Nanobody variants against a Pseudomonas Xre/MbcA/ParS antitoxin

The target was the antitoxin Xre/MbcA/ParS toxin-binding domain-containing protein from Pseudomonas.

Target sequence: MEPTRIKAWCEQSIFSTHALIHVISISTLHRRLARGQRLTLGESDRLFRLAHVTAMAEAVFGSKQKARCWLCKPKLRFAGTPPIALLSTYLGTRLIEELLIEYADRLAF

Starting nanobody, numbered sequentially along the chain: QVQLVESGGGLVQAGGSLRLSCAASRRILRFFDFAWFRQAPGKEREFVAKINANDGSTTYGDSVKGRFTISRDKGKNTVYLQMDSLKPEDTAVYYCAAGFNYYGPLTEGNANYWGQGTQVTVSS

Predicted starting complex, target first:
Amino acid sequence: MEPTRIKAWCEQSIFSTHALIHVISISTLHRRLARGQRLTLGESDRLFRLAHVTAMAEAVFGSKQKARCWLCKPKLRFAGTPPIALLSTYLGTRLIEELLIEYADRLAF
Amino acid sequence: QVQLVESGGGLVQAGGSLRLSCAASRRILRFFDFAWFRQAPGKEREFVAKINANDGSTTYGDSVKGRFTISRDKGKNTVYLQMDSLKPEDTAVYYCAAGFNYYGPLTEGNANYWGQGTQVTVSS
């Protein structure tokens, strides 16, 4: 991800710095910007996973604000872990995607 | 786990019409853009039509614009391609595809799911 897109993403993010620690640390993000560096493949992949899952949650819950709240709120089904923290791994991301598809399957039209 | 199944292909005379269907096994129409691609023997796969997940807006390839219509029915979890004024050059295997549009428009290279395809043959 190019440095100018990194800056734009930061300005448009609906997530707090604390919520993002599982996807990319803010110190790393600022260092990439200060040095004009691209994101690594791993950093880019985690941000793309967040964007994808956020869009899915928005489609299920009806707004970006509701999607953010859902992604950041601890869930008993995840032993008190918020869904956004599971996005640090591929398997965690697959669990969140399947849960959102389950919710969509239950929606009456 | 997600499967896309195309149907409605077959043999039709030039000037005729067909309607293709793409049924998804899970309720995913609100998450992904859906598109139709086609591949004639010996040719590269070609974009035909796309419908946007968010607002339902549509886009068409130049060779089919004005003749083909993509639509969807979220209740039936199905995407359609209405093909009118068919020509022999429309003969191809038609593929349904679904993809997340974060990386830009849905293309052959970025689709998440593909159907197995349905044959359309247009005789002169």
């Amino acid at each position: 991800m190019e440095p100018t897109r990194i800056k734009a993403w930061c300005e448009q993010s609906i997530f707090s710095t604390h919520a993002l620690i599982h996807v990319i640390s803010i110190s790393t993000l600022h260092r990439r910007l200060a040095r004009g560096q691209r994101l690594t493949l791993g950093e880019s992949d985690r941000l793309f996973r967040l964007a994808h899952v956020t869009a899915m949650a928005e489609a299920v819950f009806g707004s970006k604000q509701k999607a953010r709240c859902w992604l950041c709120k601890p869930k008993l089904r995840f032993a008190g872990t918020p869904p956004i923290a599971l996005l640090s791994t591929y398997l965690g991301t697959r669990l969140i995607e399947e849960l959102l598809i389950e919710y969509a399957d239950r929606l009456a039209f | 786990q997600v499967q896309l199944v195309e149907s409605g292909g077959g043999l039709v005379q030039a000037g005729g019409s067909l309607r293709l269907s793409c049924a998804a096994s899970r309720r995913i129409l609100r998450f992904f853009d859906f598109a139709w691609f086609r591949q004639a023997p010996g040719k590269e796969r070609e974009f035909v039509a796309k419908i946007n997940a968010n607002d339902g807006s549509t886009t068409y390839g130049d060779s089919v614009k004005g003749r083909f219509t993509i639509s969807r029915d979220k209740g039936k979890n199905t995407v359609y391609l209405q093909m009118d004024s068919l020509k022999p050059e429309d003969t191809a295997v038609y593929y349904c595809a679904a993809g997340f549009n974060y990386y830009g428009p849905l293309t052959e290279g970025n689709a998440n799911y593909w159907g197995q395809g349905t044959q359309v043959t247009v005789s002169s």

The structures and binding effects described here are plausible, but all were computed rather than measured.

The first variant combined F31Y, F100H and Y102S. In CDR1, F31 had rested on the target's helical residues M56, A59, V60, I101 and A104. In CDR3, F100 had touched target A51 and H52, and Y102 target F48 and A51. The model predicted impaired binding, so the starting design remained the current lead. No reliable pose emerged, though making several largely nonpolar contacts more polar may have been costly.

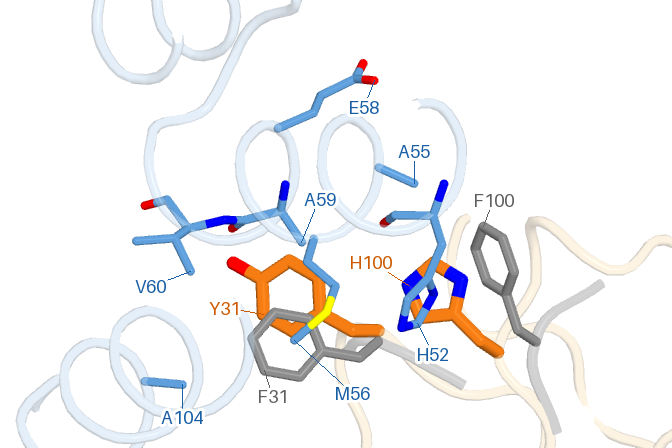
F31Y and F100H overlaid on the earlier pose near target H52, M56 and A59, with old side chains gray, new ones orange and target residues blue. Each close-up shows one of several predicted models, with close polar atoms joined by dashes; the text goes by what most predictions agree on, which may be fewer bonds.

R27Y and R30N came next, both in CDR1. R27 had lain against target A104 and D105, hydrogen-bonding to D105 through its backbone, and R30 had touched target A59. With these changes, the target was expected to be held about equally tightly, and neither was kept. Y27 preserved the contacts and reached target A108, while N30 had no lasting contact. A backbone bond can survive a side-chain swap, which may explain the tolerance at 27.

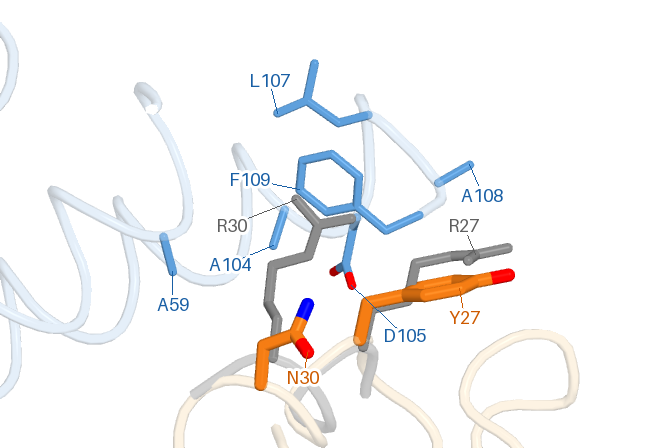
R27Y and R30N with target A59, A104, D105 and A108.

F31Y was then made alone, at the phenylalanine lying on target M56, A59, V60, I101 and A104. The change compromised predicted affinity and was dropped. The model could not place this variant confidently. Tyrosine adds only a hydroxyl, so this greasy patch probably lacked room or a hydrogen-bond partner for it.

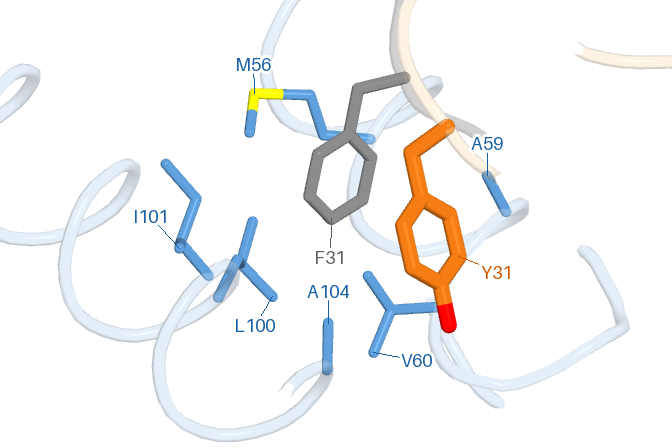
F31Y among target M56, A59, V60, I101 and A104.

Another variant paired F31Y, at the same nonpolar patch, with Y103L in CDR3, where the tyrosine had leaned on target F48. Modelled binding was impaired, and the current lead stood. The pose was again uncertain. F31Y could have accounted for the loss by itself, so little was learned about leucine at 103.

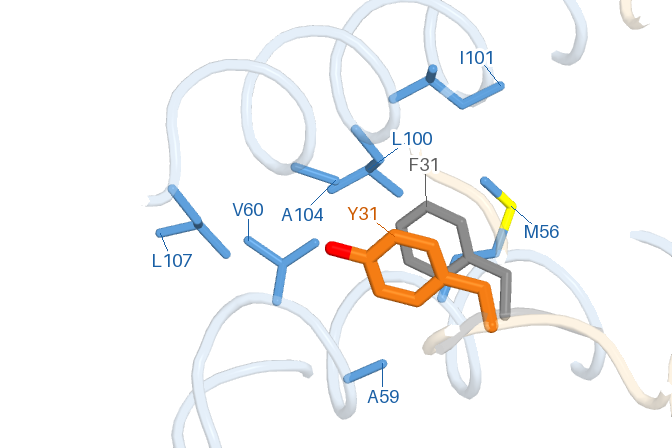
F31Y overlaid on the earlier pose, near target M56, V60 and I101.

R26Y was tried with F100S. In CDR1, R26 had formed salt bridges with target E98 and D105 and lain along target I101, while F100 had touched target A51 and H52. The target was predicted to be held about as tightly as before, and the pair was not adopted. Y26 lost the salt bridges but lay against target I101 and D105. S100 touched and hydrogen-bonded to target H52, and binder F31 slipped off target V60. The new interactions may have offset the lost ones.

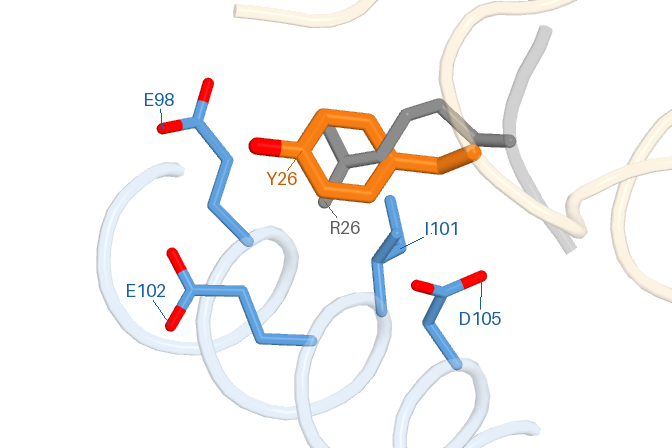
R26Y beside target E98, I101, E102 and D105.

The next variant carried F31L, F100Q and Y102W. F31 had covered the target's M56 and I101 patch, F100 had met target A51 and H52, and Y102 target F48 and A51. Together the changes boosted predicted affinity, and this variant became the current lead. L31 touched only target M56 and I101, Q100 stayed on target H52, and W102 spanned target F48, A51 and H52. Binder Y103 also gained a hydrogen bond to target D45. Leucine kept position 31 nonpolar and tryptophan offered a broader ring, either of which may have helped, but no single change could be credited.

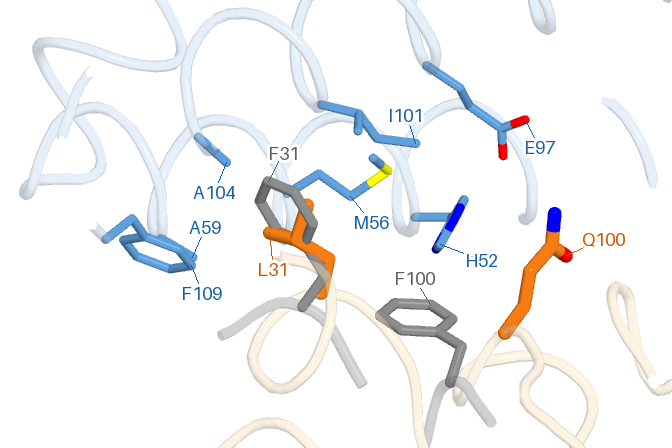
F31L and F100Q near target H52, M56 and I101.

R26Y, F32Y and W102V were then made together. R26 had paired with target E98 and D105, F32 in CDR1 had touched target H52, and W102 had covered target F48, A51 and H52. The calculation gave impaired binding, and the set was discarded. There was no dependable pose. Valine could hardly cover the same surface as tryptophan, a plausible cause, though the lost salt bridges may also have mattered.

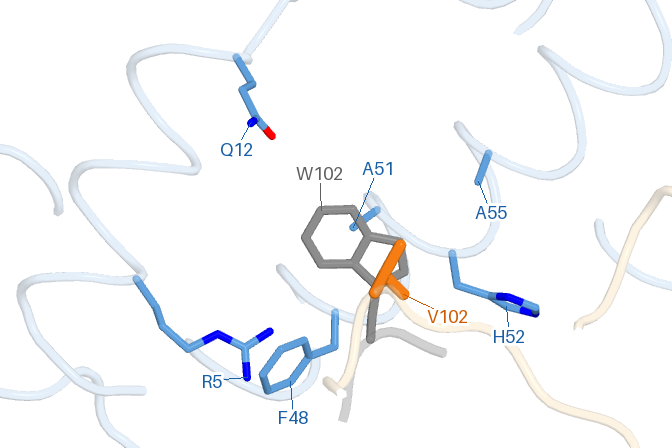
W102V near target F48, A51 and H52.

R26I and R30L replaced the arginine paired with target E98 and D105 and the one that now rested on target F109. The target was expected to be held far more weakly, so the current lead was unchanged. The variant found no convincing placement. Removing positive charge beside an acidic stretch may have hurt, and isoleucine might have compensated less well than tyrosine apparently had.

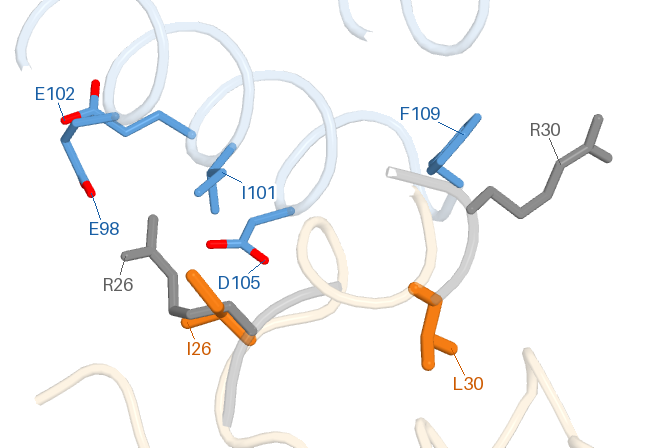
R26I and R30L overlaid on the earlier pose, near target E98, D105 and F109.

R26L came with L31T. R26 had bridged to target E98 and D105, and L31 had sat on target M56 and I101. The pair severely compromised predicted affinity and was set aside. With no trustworthy pose, the cause was unclear, but both the lost charge and a small polar threonine on a hydrophobic patch were candidates.

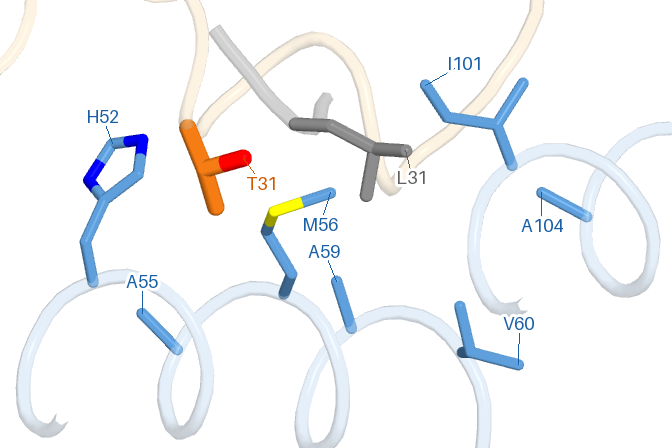
L31T near target M56, V60 and I101.

R27N and I28L altered neighboring CDR1 positions. R27 had touched target A104, D105 and A108, with its backbone bond to D105, and I28 had touched target I101. Modelled binding was greatly impaired, and the pair was not kept. No settled pose was obtained, and the earlier contacts did not explain so large a loss.

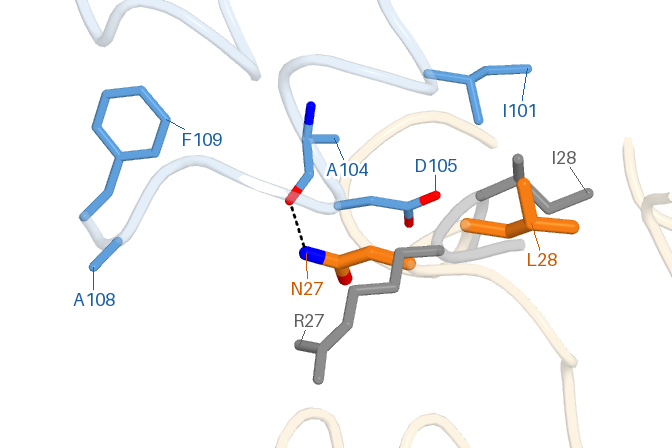
R27N and I28L near target I101, A104 and D105.

Another variant combined R27K, I28R and Y103W. R27 had lain along target A104, D105 and A108, I28 had met target I101, and Y103 had touched target F48 and hydrogen-bonded to target D45. The target was predicted to be held much more weakly, and the current lead stayed. The pose was unreliable. Arginine put a charge where a nonpolar contact had been, and tryptophan lacked the tyrosine hydroxyl, so either could have contributed.

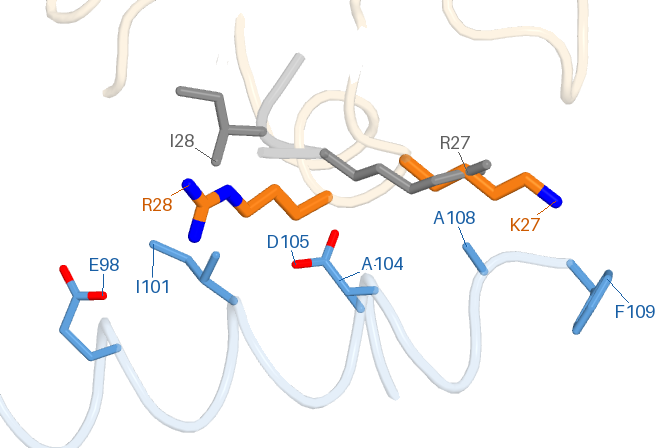
R27K and I28R near target E98, I101 and D105.

L31F, F32V and Y103L followed. L31 had contacted target M56 and I101, F32 target H52, and Y103 target F48 and D45. These changes sharply compromised computed affinity and were dropped. The binding mode was left unresolved. Phenylalanine had been accommodated at 31 in the starting design, so the loss of aromatic rings at 32 and 103 seemed the likelier cause.

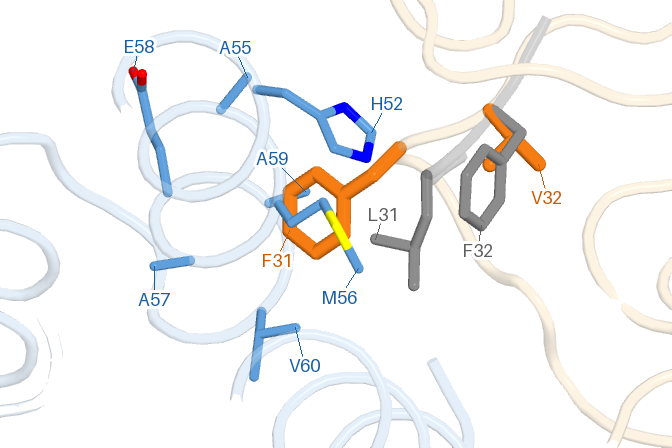
L31F and F32V overlaid on the earlier pose, near target H52, M56 and V60.

F32D alone replaced the ring that lay against target H52. The model predicted greatly impaired binding, and the change was rejected. It offered no confident placement. Aspartate probably gave up the ring's packing while bringing a negative charge close to target E97.

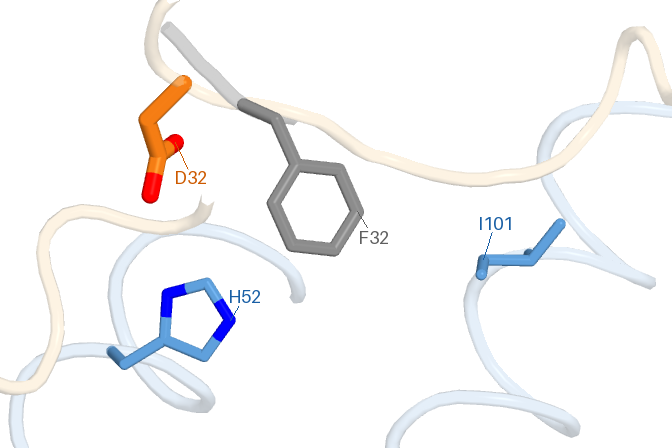
F32D overlaid on the earlier pose, with target H52 and I101.

R26E, R27E and N112K all altered charge. R26 had paired with target E98 and D105, R27 had lain against target A104, D105 and A108, and N112 in CDR3 had only grazed target R94. The target was expected to be held far more weakly, and none was kept. No credible pose formed. Repulsion was a likely reason, since the glutamates would face acidic residues and the lysine an arginine.

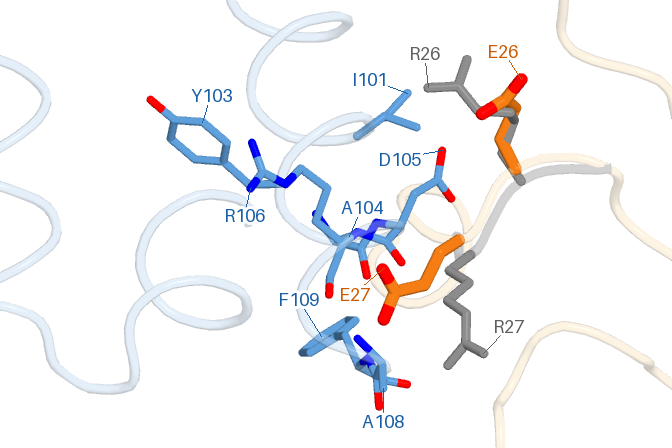
R26E and R27E overlaid on the earlier pose, near target I101, D105 and R106.

R27N was then made by itself, at the arginine touching target A104, D105 and A108. It left predicted affinity about the same and was not carried forward. N27 still lay on target A104 and D105, kept the backbone bond and added a hydrogen bond to the backbone of A104. Charge therefore seemed dispensable here, which pointed to I28L, alone or in combination, as the trouble in the earlier pair.

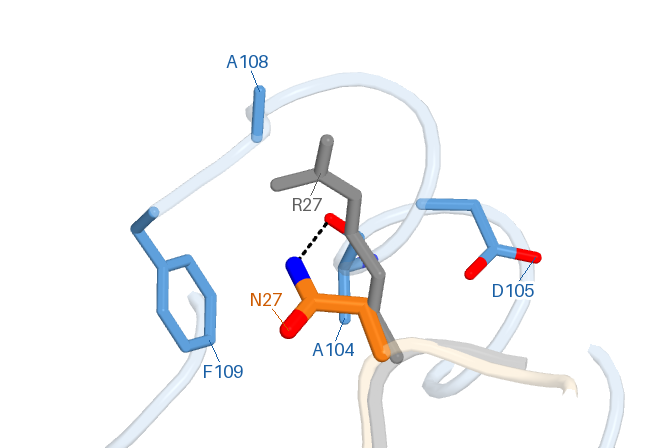
R27N with target A104, D105, A108 and F109.

F32Y was also made alone, on the ring touching target H52. Modelled binding improved, and this variant became the current lead. Y32 stayed on target H52, reached target M56 and hydrogen-bonded to target E97. Binder Y113 gained a hydrogen bond to target R94, while binder Y103 lost its bond to target D45. The hydroxyl probably helped because it found a partner without sacrificing the ring. The earlier loss with F32Y thus likely came from the accompanying R26Y or W102V.

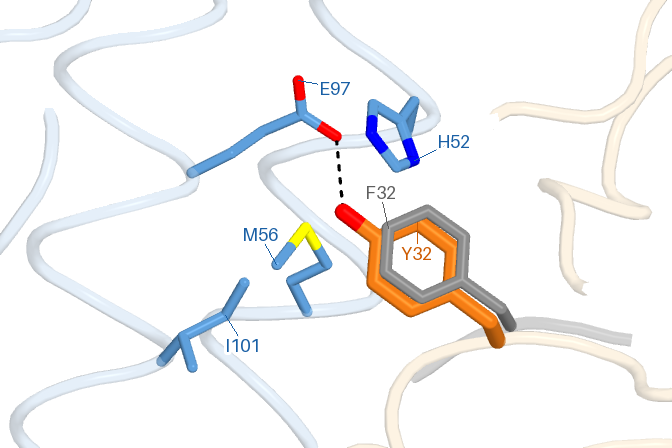
F32Y with target H52, M56, E97 and I101.

R27K was paired with R30Y. R27 had lain on target A104, D105 and A108, and R30 had only brushed target A59 and F109. The target was predicted to be held more tightly, and both changes joined the current lead. K27 kept target A104 and D105 and the backbone bond, traded A108 for F109, and hydrogen-bonded to the backbone of L107 in the target's terminal loop. Y30 merely skimmed target A59. The contacts suggested that lysine mattered more, although the changes were not separated.

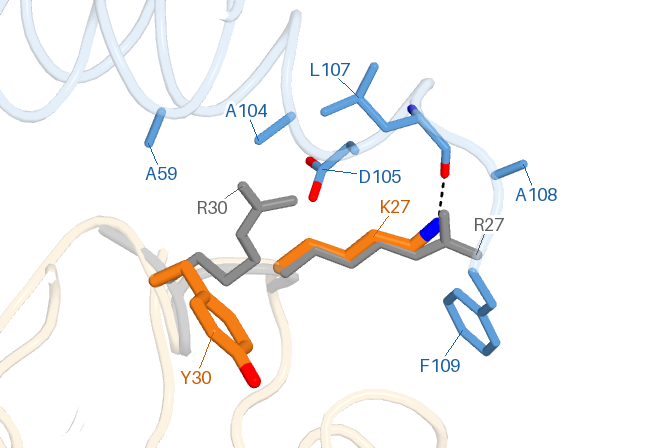
R27K and R30Y near target A59, D105, L107 and F109.

The best design overall carried R27K, R30Y, F31L, F32Y, F100Q and Y102W. It was predicted to bind far better than the starting design, with moderate confidence in the modelled interface.

Final sequence: QVQLVESGGGLVQAGGSLRLSCAASRKILYLYDFAWFRQAPGKEREFVAKINANDGSTTYGDSVKGRFTISRDKGKNTVYLQMDSLKPEDTAVYYCAAGQNWYGPLTEGNANYWGQGTQVTVSS

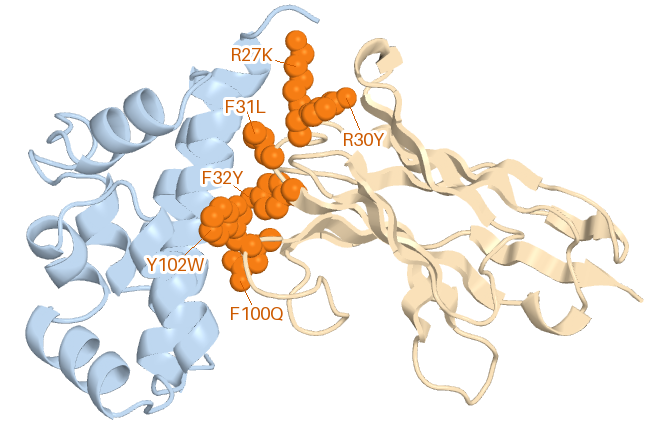
The final complex, with the target pale blue, the binder pale orange and side chains that differ from the start as orange spheres.

The predictions favored a CDR1 matched to the target's mix of acidic and hydrophobic helical surface. They supported arginine at 26 facing target E98 and D105, isoleucine at 28 on target I101, nonpolar leucine at 31 on target M56 and I101, and tyrosine at 32 touching target H52 and bonding to target E97. Position 27 accepted several side chains while keeping its backbone bond to target D105, with lysine in the best design. Position 30 made little contact.

In CDR3, the predictions allowed a polar residue at 100 beside target H52 and favored large aromatics at 102 and 103. In the final model, W102 lay on target W9 and A51, and Y103 on target M1, R5, W9, F48 and A51, with a backbone bond to R5. Binder N112 and Y113 hydrogen-bonded to target E97 and R94, respectively.

The clearest things to avoid were tyrosine at 31 and aspartate at 32, each predicted to weaken binding alone. Combined changes also argued, less directly, against acidic residues at 26 and 27, aliphatic residues at 26, replacing I28, and losing the rings at 32, 102 or 103.